# Variants of a nanobody against GTP cyclohydrolase 1

The target is GTP cyclohydrolase 1 from Clostridium perfringens.

Target sequence: MIDKDKIREGMKLILEAIGEDINREGLIETPDRIARMYEEIFSGIGMNAKEHLSKTFEVHSNDLVLEKDITFYSMCEHHLVPFYGKVHIAYIPNGRVVGLSKLARCVEVYSKKPQLQERLTTEIADSIMEYLDAQGVMVVVEGEHMCMTMRGVRKPGAKTVTTTYRGKFLEDESLKNDVFRMISM

Starting nanobody, numbered sequentially along the chain: QVQLVETGGGLVQPGGSLRLSCTASGFDIDKGSFNWVRQAPGKGLEWLSRIGGVTGITKYADSVKGRFTISRDNAKNTLYLQMNSLQPDDTAVYFCAREIYIPSQGIFEIDSWGQGTQVTVSS

Every structure and binding effect described here is computed, and none has been measured in an experiment.

## I57→N

The binder's I57, in CDR2, rests against target R96. What happens when a polar side chain of similar size replaces it?

Prediction: The variant ranks about level with the starting design, which remains the running best. N57 still lies against R96 and adds a hydrogen bond to the target backbone at N94, while binder V54 picks up target S54. The new bond may only repay the cost of taking the amide out of water.

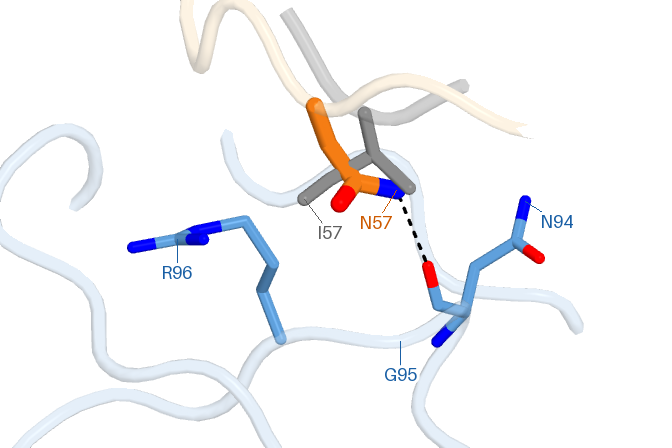
I57→N, with the old side chain in gray, the new one in orange, and target N94, G95 and R96 in blue. Here and below, any dashes link polar atoms that lie close in one sampled model; the description keeps to bonds found in a majority of the models.

## I57→N/Q105→T/I107→Y

In CDR3, Q105 grazes target L170, and I107 only brushes target G167 and L170. What if both change along with position 57?

Prediction: Predicted affinity rises, and all three mutations enter the running best. Y107 lies against target G167, L170 and E171 and hydrogen-bonds to E171. T105 stays marginal, and N57 repeats its bond to the target backbone. The tyrosine's broad ring and hydroxyl offer a plausible explanation, though no variant isolates that mutation.

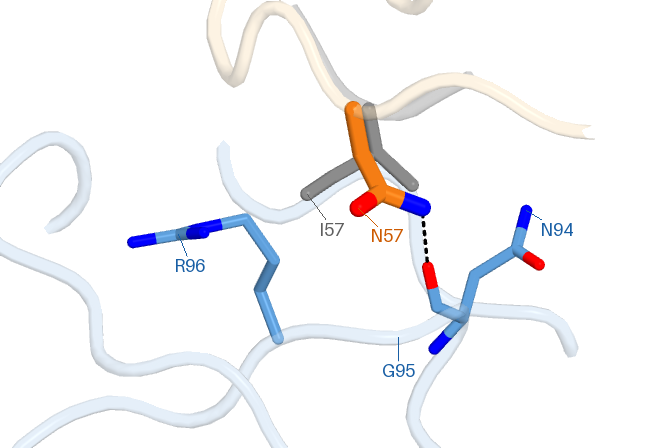
I57→N beside target N94, G95 and R96.

## V54→T/K59→Q/Y107→K

Binder V54 touches target K50 and Y131, K59 hydrogen-bonds to target N94, and Y107 covers target G167, L170 and E171. How do threonine, glutamine and lysine compare?

Prediction: This variant scores below the running best and is dropped. T54 meets target S54 and Y131, and Q59 keeps the bond to N94. K107 touches L170 and forms a salt bridge with E171 but leaves G167, while binder N57 slips off target R96. Perhaps a charge pair cannot replace the ring's packing, but any of the mutations could contribute.

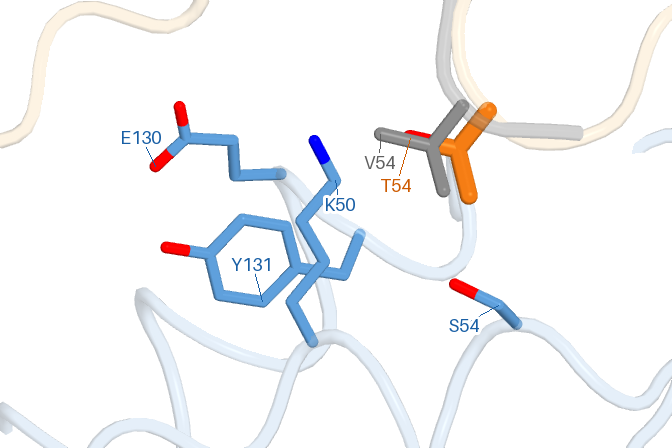
V54→T among target K50, S54, E130 and Y131.

## S33→A/F34→M/G53→K

The binder's S33, in CDR1, skims target D133, while F34 and G53 make no lasting contact with the target. What comes of changing all three?

Prediction: The variant probably ranks worse, so the running best stands. K53 forms a salt bridge with target E130, and neither A33 nor M34 engages the target. Meanwhile binder T55 loses target L132, and N57 loses target R96. Fitting a lysine where glycine was may shift CDR2, although the change at 34 could also disturb the fold.

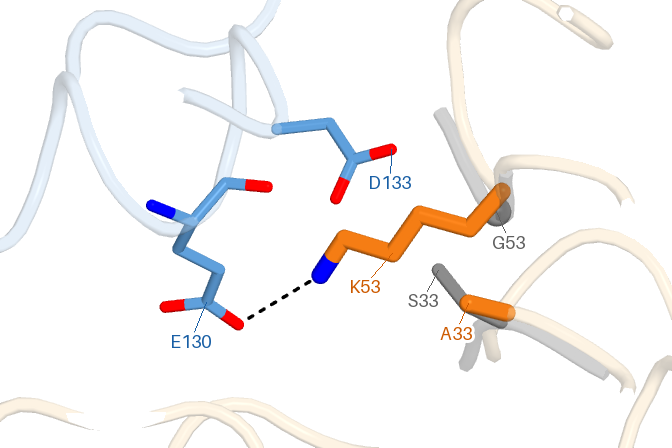
G53→K and S33→A with target E130 and D133.

## S33→A/N57→T/F108→R

Binder S33 is at the edge of target D133, N57 contacts target N94 and R96, and F108 sits on target M129 and D133. Does it matter if the ring becomes a positive charge while the other two change?

Prediction: Predicted affinity holds about steady, and nothing is carried forward. R108 forms a salt bridge with D133 and a hydrogen bond to the M129 backbone. T57 keeps R96 but loses the bond to N94, and A33 has no stable contact. Elsewhere, binder D30 pairs with target K50, and Y101 settles against target R166. Gains and losses may cancel.

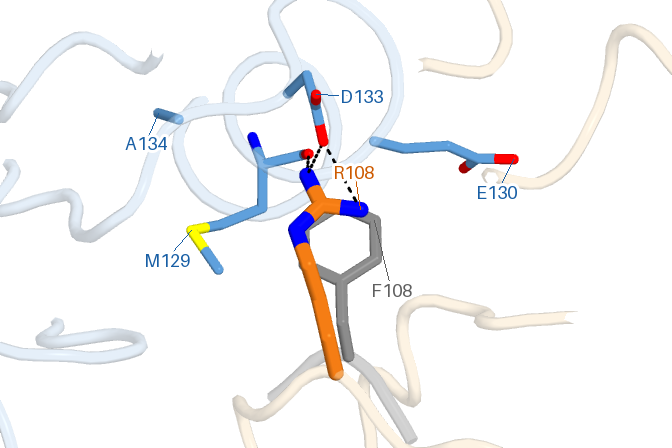
F108→R near target M129, E130, D133 and A134.

## G52→N/G106→F/Y107→S

Binder G52 lightly touches target D133. G106 makes a backbone-to-backbone hydrogen bond with target G167, and Y107 spans target G167, L170 and E171. What if both glycines gain side chains while the tyrosine shrinks?

Prediction: The variant scores far below the running best and is set aside. It cannot be placed reliably on the target, so there are no new contacts to interpret. A phenylalanine at 106 might obstruct the close approach of the backbones, and serine would offer much less surface at 107.

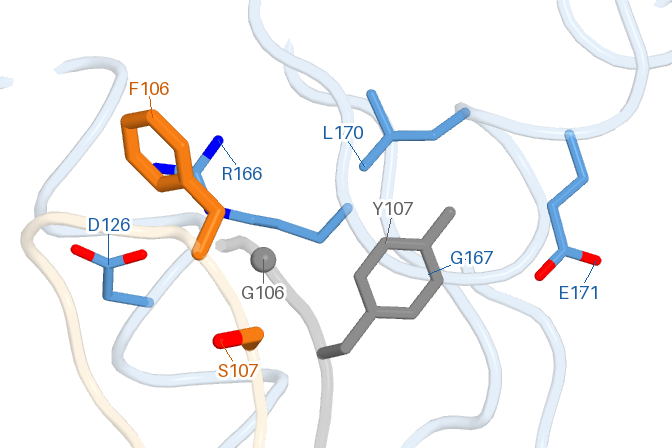
G106→F and Y107→S with target D126, R166, G167, L170 and E171.

## R50→N/Y101→H/F108→E

The binder's R50 forms a salt bridge with target D133, and F108 covers target M129 and D133. Y101 hydrogen-bonds to target D126 and R166 while lying across D126, M129 and E130. How does this patch receive asparagine, histidine and glutamate?

Prediction: Predicted affinity falls steeply, leaving the running best in place. The modelled arrangement is too uncertain to read. Removing a positive charge and adding a negative one near D133 is plausibly unfavorable, but that cannot be separated from the loss of Y101.

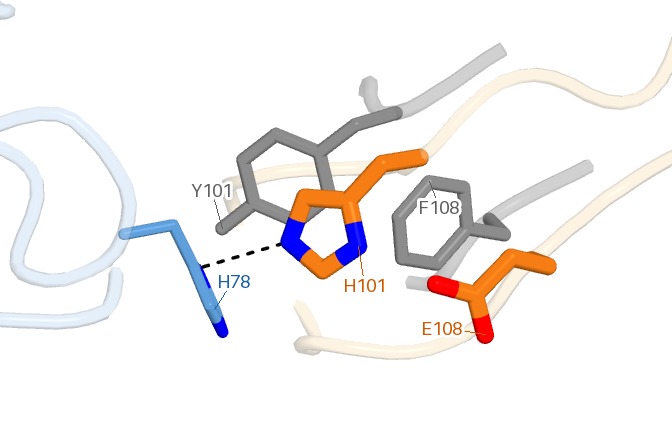
Y101→H and F108→E near target H78, with the old binder laid onto the new pose.

## S33→N/R50→H/G106→A

Binder S33 brushes target D133, R50 pairs with the same aspartate, and G106 bonds to the backbone of target G167. Where do these three mutations leave the design?

Prediction: It ranks far worse and is discarded, with no dependable binding geometry. Histidine is shorter than arginine and mostly uncharged, so it would probably give up the salt bridge. Even a methyl group might also crowd position 106. Either effect, or the change at 33, could be responsible.

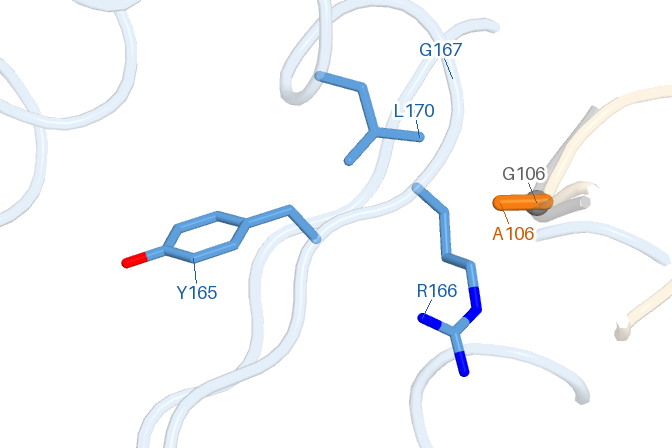
G106→A beside target Y165, R166, G167 and L170.

## N57→S

Binder N57 hydrogen-bonds to the backbone of target N94 and leans on target R96. What does a shorter polar residue do here?

Prediction: The ranking hardly moves, and N57 stays. S57 retains R96 without the backbone bond, while binder K59 gains packing against N94. Together with the earlier exchange of isoleucine for asparagine, this suggests that the bond is worth little overall.

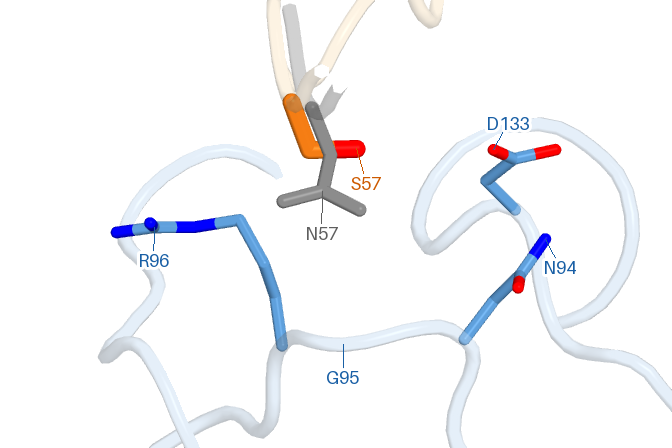
N57→S with target N94, G95, R96 and D133.

## S33→A/V54→T/F108→Y

Binder S33 skims target D133, V54 touches target K50 and Y131, and F108 rests on target M129 and D133. What follows from removing a hydroxyl at 33 and introducing hydroxyls at 54 and 108?

Prediction: The variant scores about even with the running best and is not adopted. Y108 keeps the ring's contacts and hydrogen-bonds to the target backbone at M129 and E130. T54 meets target S54 and Y131, and A33 has no steady partner. Again, new hydrogen bonds may merely replace those made with water.

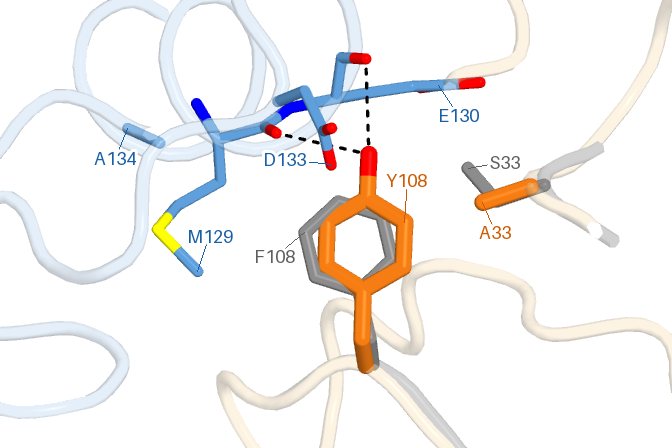
F108→Y and S33→A near target M129, E130, D133 and A134.

## K59→S/Y101→M/Y107→F

Each of these binder residues makes hydrogen bonds to the target: K59 to N94, Y101 to D126 and R166, and Y107 to E171. Both rings also supply packing. How does the design fare with a short residue at 59 and nonpolar ones at 101 and 107?

Prediction: It falls far below the running best, which is retained. No trustworthy pose emerges. Methionine has neither the ring nor the hydroxyl of Y101, making it a reasonable suspect, although the other mutations may remove hydrogen bonds too.

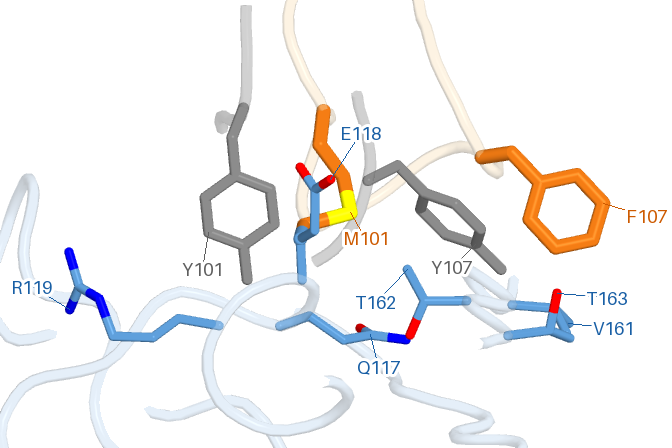
Y101→M and Y107→F near target Q117, E118, R119 and T162, with the old binder superimposed on the new pose.

## G52→A

Binder G52 makes only glancing contact with target D133. What does adding a single methyl group do?

Prediction: Predicted affinity rises slightly, and A52 joins the running best. The alanine now presses against D133. It probably fills a small gap beside the aspartate without bringing in a polar group that needs a partner, and it may also steady the loop.

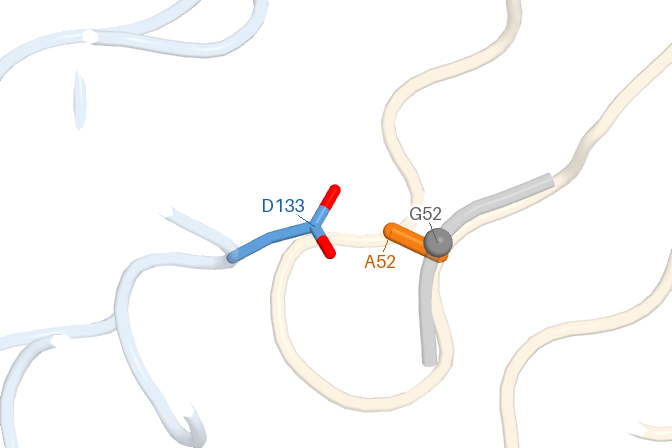
G52→A next to target D133.

## A52→N

Binder A52 now sits against target D133. How does a larger side chain that can hydrogen-bond compare?

Prediction: The variant ranks slightly worse, so alanine stays. N52 touches D133 and hydrogen-bonds both to it and to the backbone of target E130. The surrounding CDR2 contacts shift: V54 gains a backbone hydrogen bond with target K50, T55 trades target L132 for S54 and Y131, and N57 loses its bond to target N94. Accommodating the amide seems to cost a little more than the new bonds return.

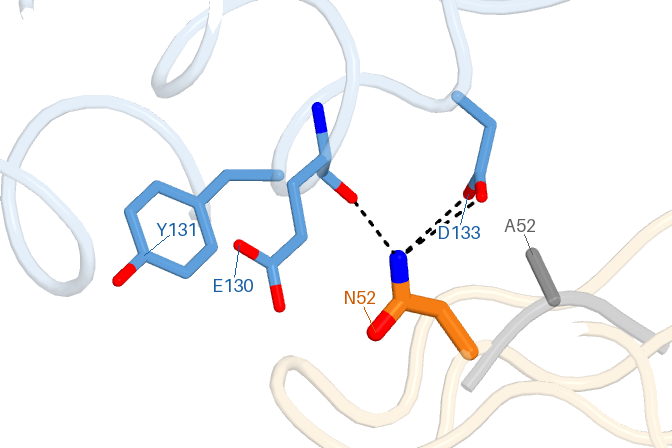
A52→N among target E130, Y131 and D133.

## S33→A

Binder S33, in faint contact with target D133, has so far changed only alongside other residues. What does alanine do by itself?

Prediction: This variant scores slightly above the running best and replaces it. A33 makes no persistent target contact, but nearby binder D30 gains a salt bridge with target K50. The benefit is presumably indirect, perhaps through the shape of CDR1. In earlier combinations, the other mutations may have masked so small an effect.

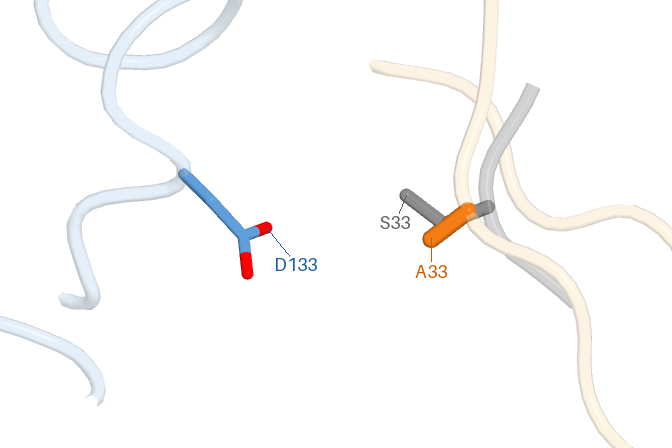
S33→A with target D133.

## T55→Q/K59→L/G106→E

Binder T55 lies on target L132, K59 touches and hydrogen-bonds to target N94, and G106 pairs with the backbone of target G167. What is the effect of glutamine, leucine and glutamate in their places?

Prediction: A large fall in predicted affinity rules the variant out, and its placement on the target is unreliable. Every variant that replaces G106 has ranked far worse, consistent with a need for glycine where the backbones meet. Each also carries other mutations, so this remains an inference.

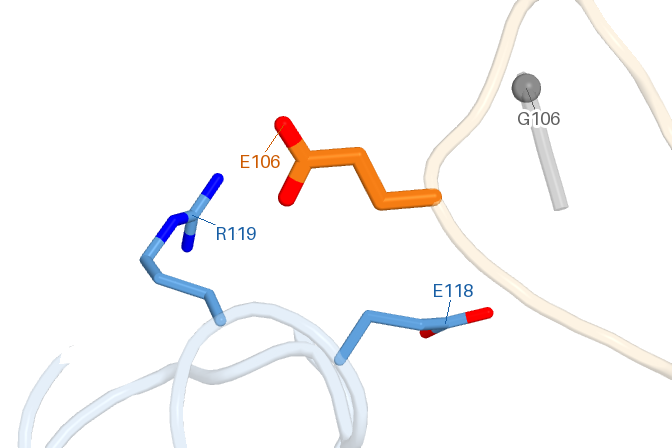
G106→E near target E118 and R119, with the old binder overlaid on the new pose.

## V54→L/Y101→M/F108→Y

Binder V54 now touches target K50, S54 and Y131. Y101 engages target D126, M129, E130 and R166, and F108 lies on M129 and D133. What happens when 54 and 108 grow a little and 101 becomes a flexible chain?

Prediction: The variant ranks far worse and is not kept. The complex is too uncertain to supply contacts. Y108 was tolerated in an earlier combination, so suspicion falls on M101, though the larger leucine may contribute.

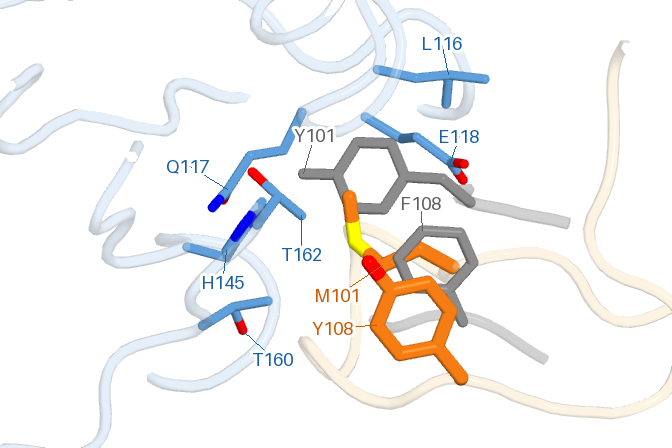
Y101→M and F108→Y near target L116, Q117, E118 and H145, with the old binder laid onto the new pose.

## K31→S

Binder K31, in CDR1, just reaches target E130. What changes when its positive charge is removed?

Prediction: Predicted affinity is essentially unchanged, and the running best keeps K31. S31 makes no regular contact with the target. The lysine probably spends most of its time in water, where a nearby opposite charge contributes little.

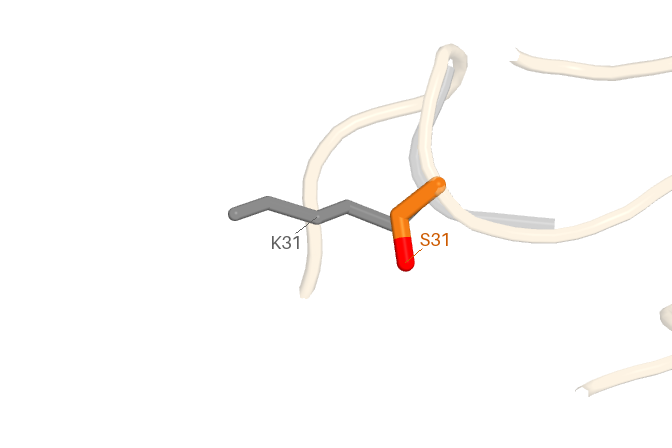
K31→S, with no target residue close enough to be drawn.

## Y101→N

Binder Y101 hydrogen-bonds to target D126 and R166 and rests on D126, M129 and E130. How does asparagine, which can also donate and accept hydrogen bonds, perform in its place?

Prediction: The variant scores far below the running best, and tyrosine stays. This mutation alone is enough to leave the binder without a credible pose. Asparagine probably lacks both the reach to bridge D126 and R166 and the flat surface to cover M129, which fits the large losses in variants carrying histidine or methionine here.

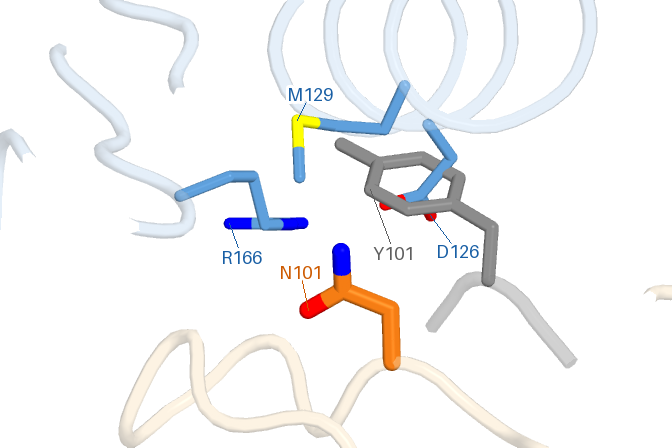
Y101→N with target D126, M129 and R166, the old binder superimposed on the new pose.

## The final design and what the target favors

The best design overall carries S33→A/G52→A/I57→N/Q105→T/I107→Y. It ranks far better than the start, and its interface is predicted with moderate confidence.

Final sequence: QVQLVETGGGLVQPGGSLRLSCTASGFDIDKGAFNWVRQAPGKGLEWLSRIAGVTGNTKYADSVKGRFTISRDNAKNTLYLQMNSLQPDDTAVYFCAREIYIPSTGYFEIDSWGQGTQVTVSS

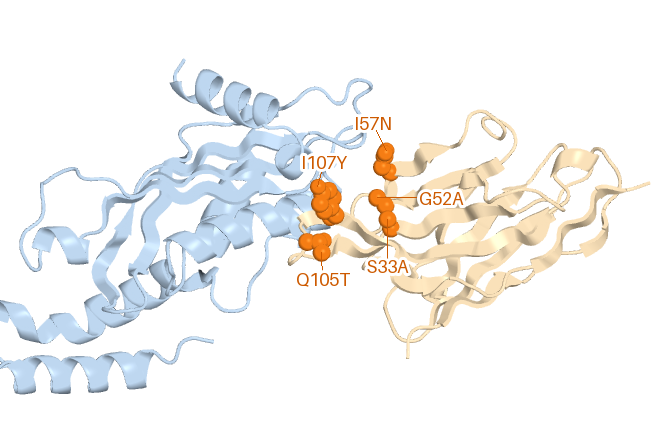
The whole final complex, with the target in pale blue, the binder in pale orange and the side chains that differ from the start as orange spheres.

The predictions favor a CDR3 that presents aromatic rings around a close backbone contact. The clearest requirement is tyrosine at 101, against target D126, M129, E130 and R166. Combined mutations also support glycine at 106, paired with target G167, and tyrosine at 107, over target L170 and E171. F108 covers target M129 and D133, though tyrosine and arginine are tolerated there in combinations.

In CDR2, the favored design keeps the positive R50 paired with target D133 and sets a small alanine at 52 against the same residue. V54 and T55 provide compact packing on target Y131 and L132, and K59 hydrogen-bonds to target N94. Position 57 accepts isoleucine, asparagine or serine about equally. In CDR1, alanine at 33 is slightly preferred and comes with a salt bridge from D30 to target K50.

The predictions argue against replacing Y101 and, less directly, against replacing G106 or removing the charge of R50. They also give reason for caution with larger residues at 52 and 53. An extra hydrogen bond or salt bridge often brings no rise in predicted affinity on this surface, particularly when making room for it displaces existing contacts.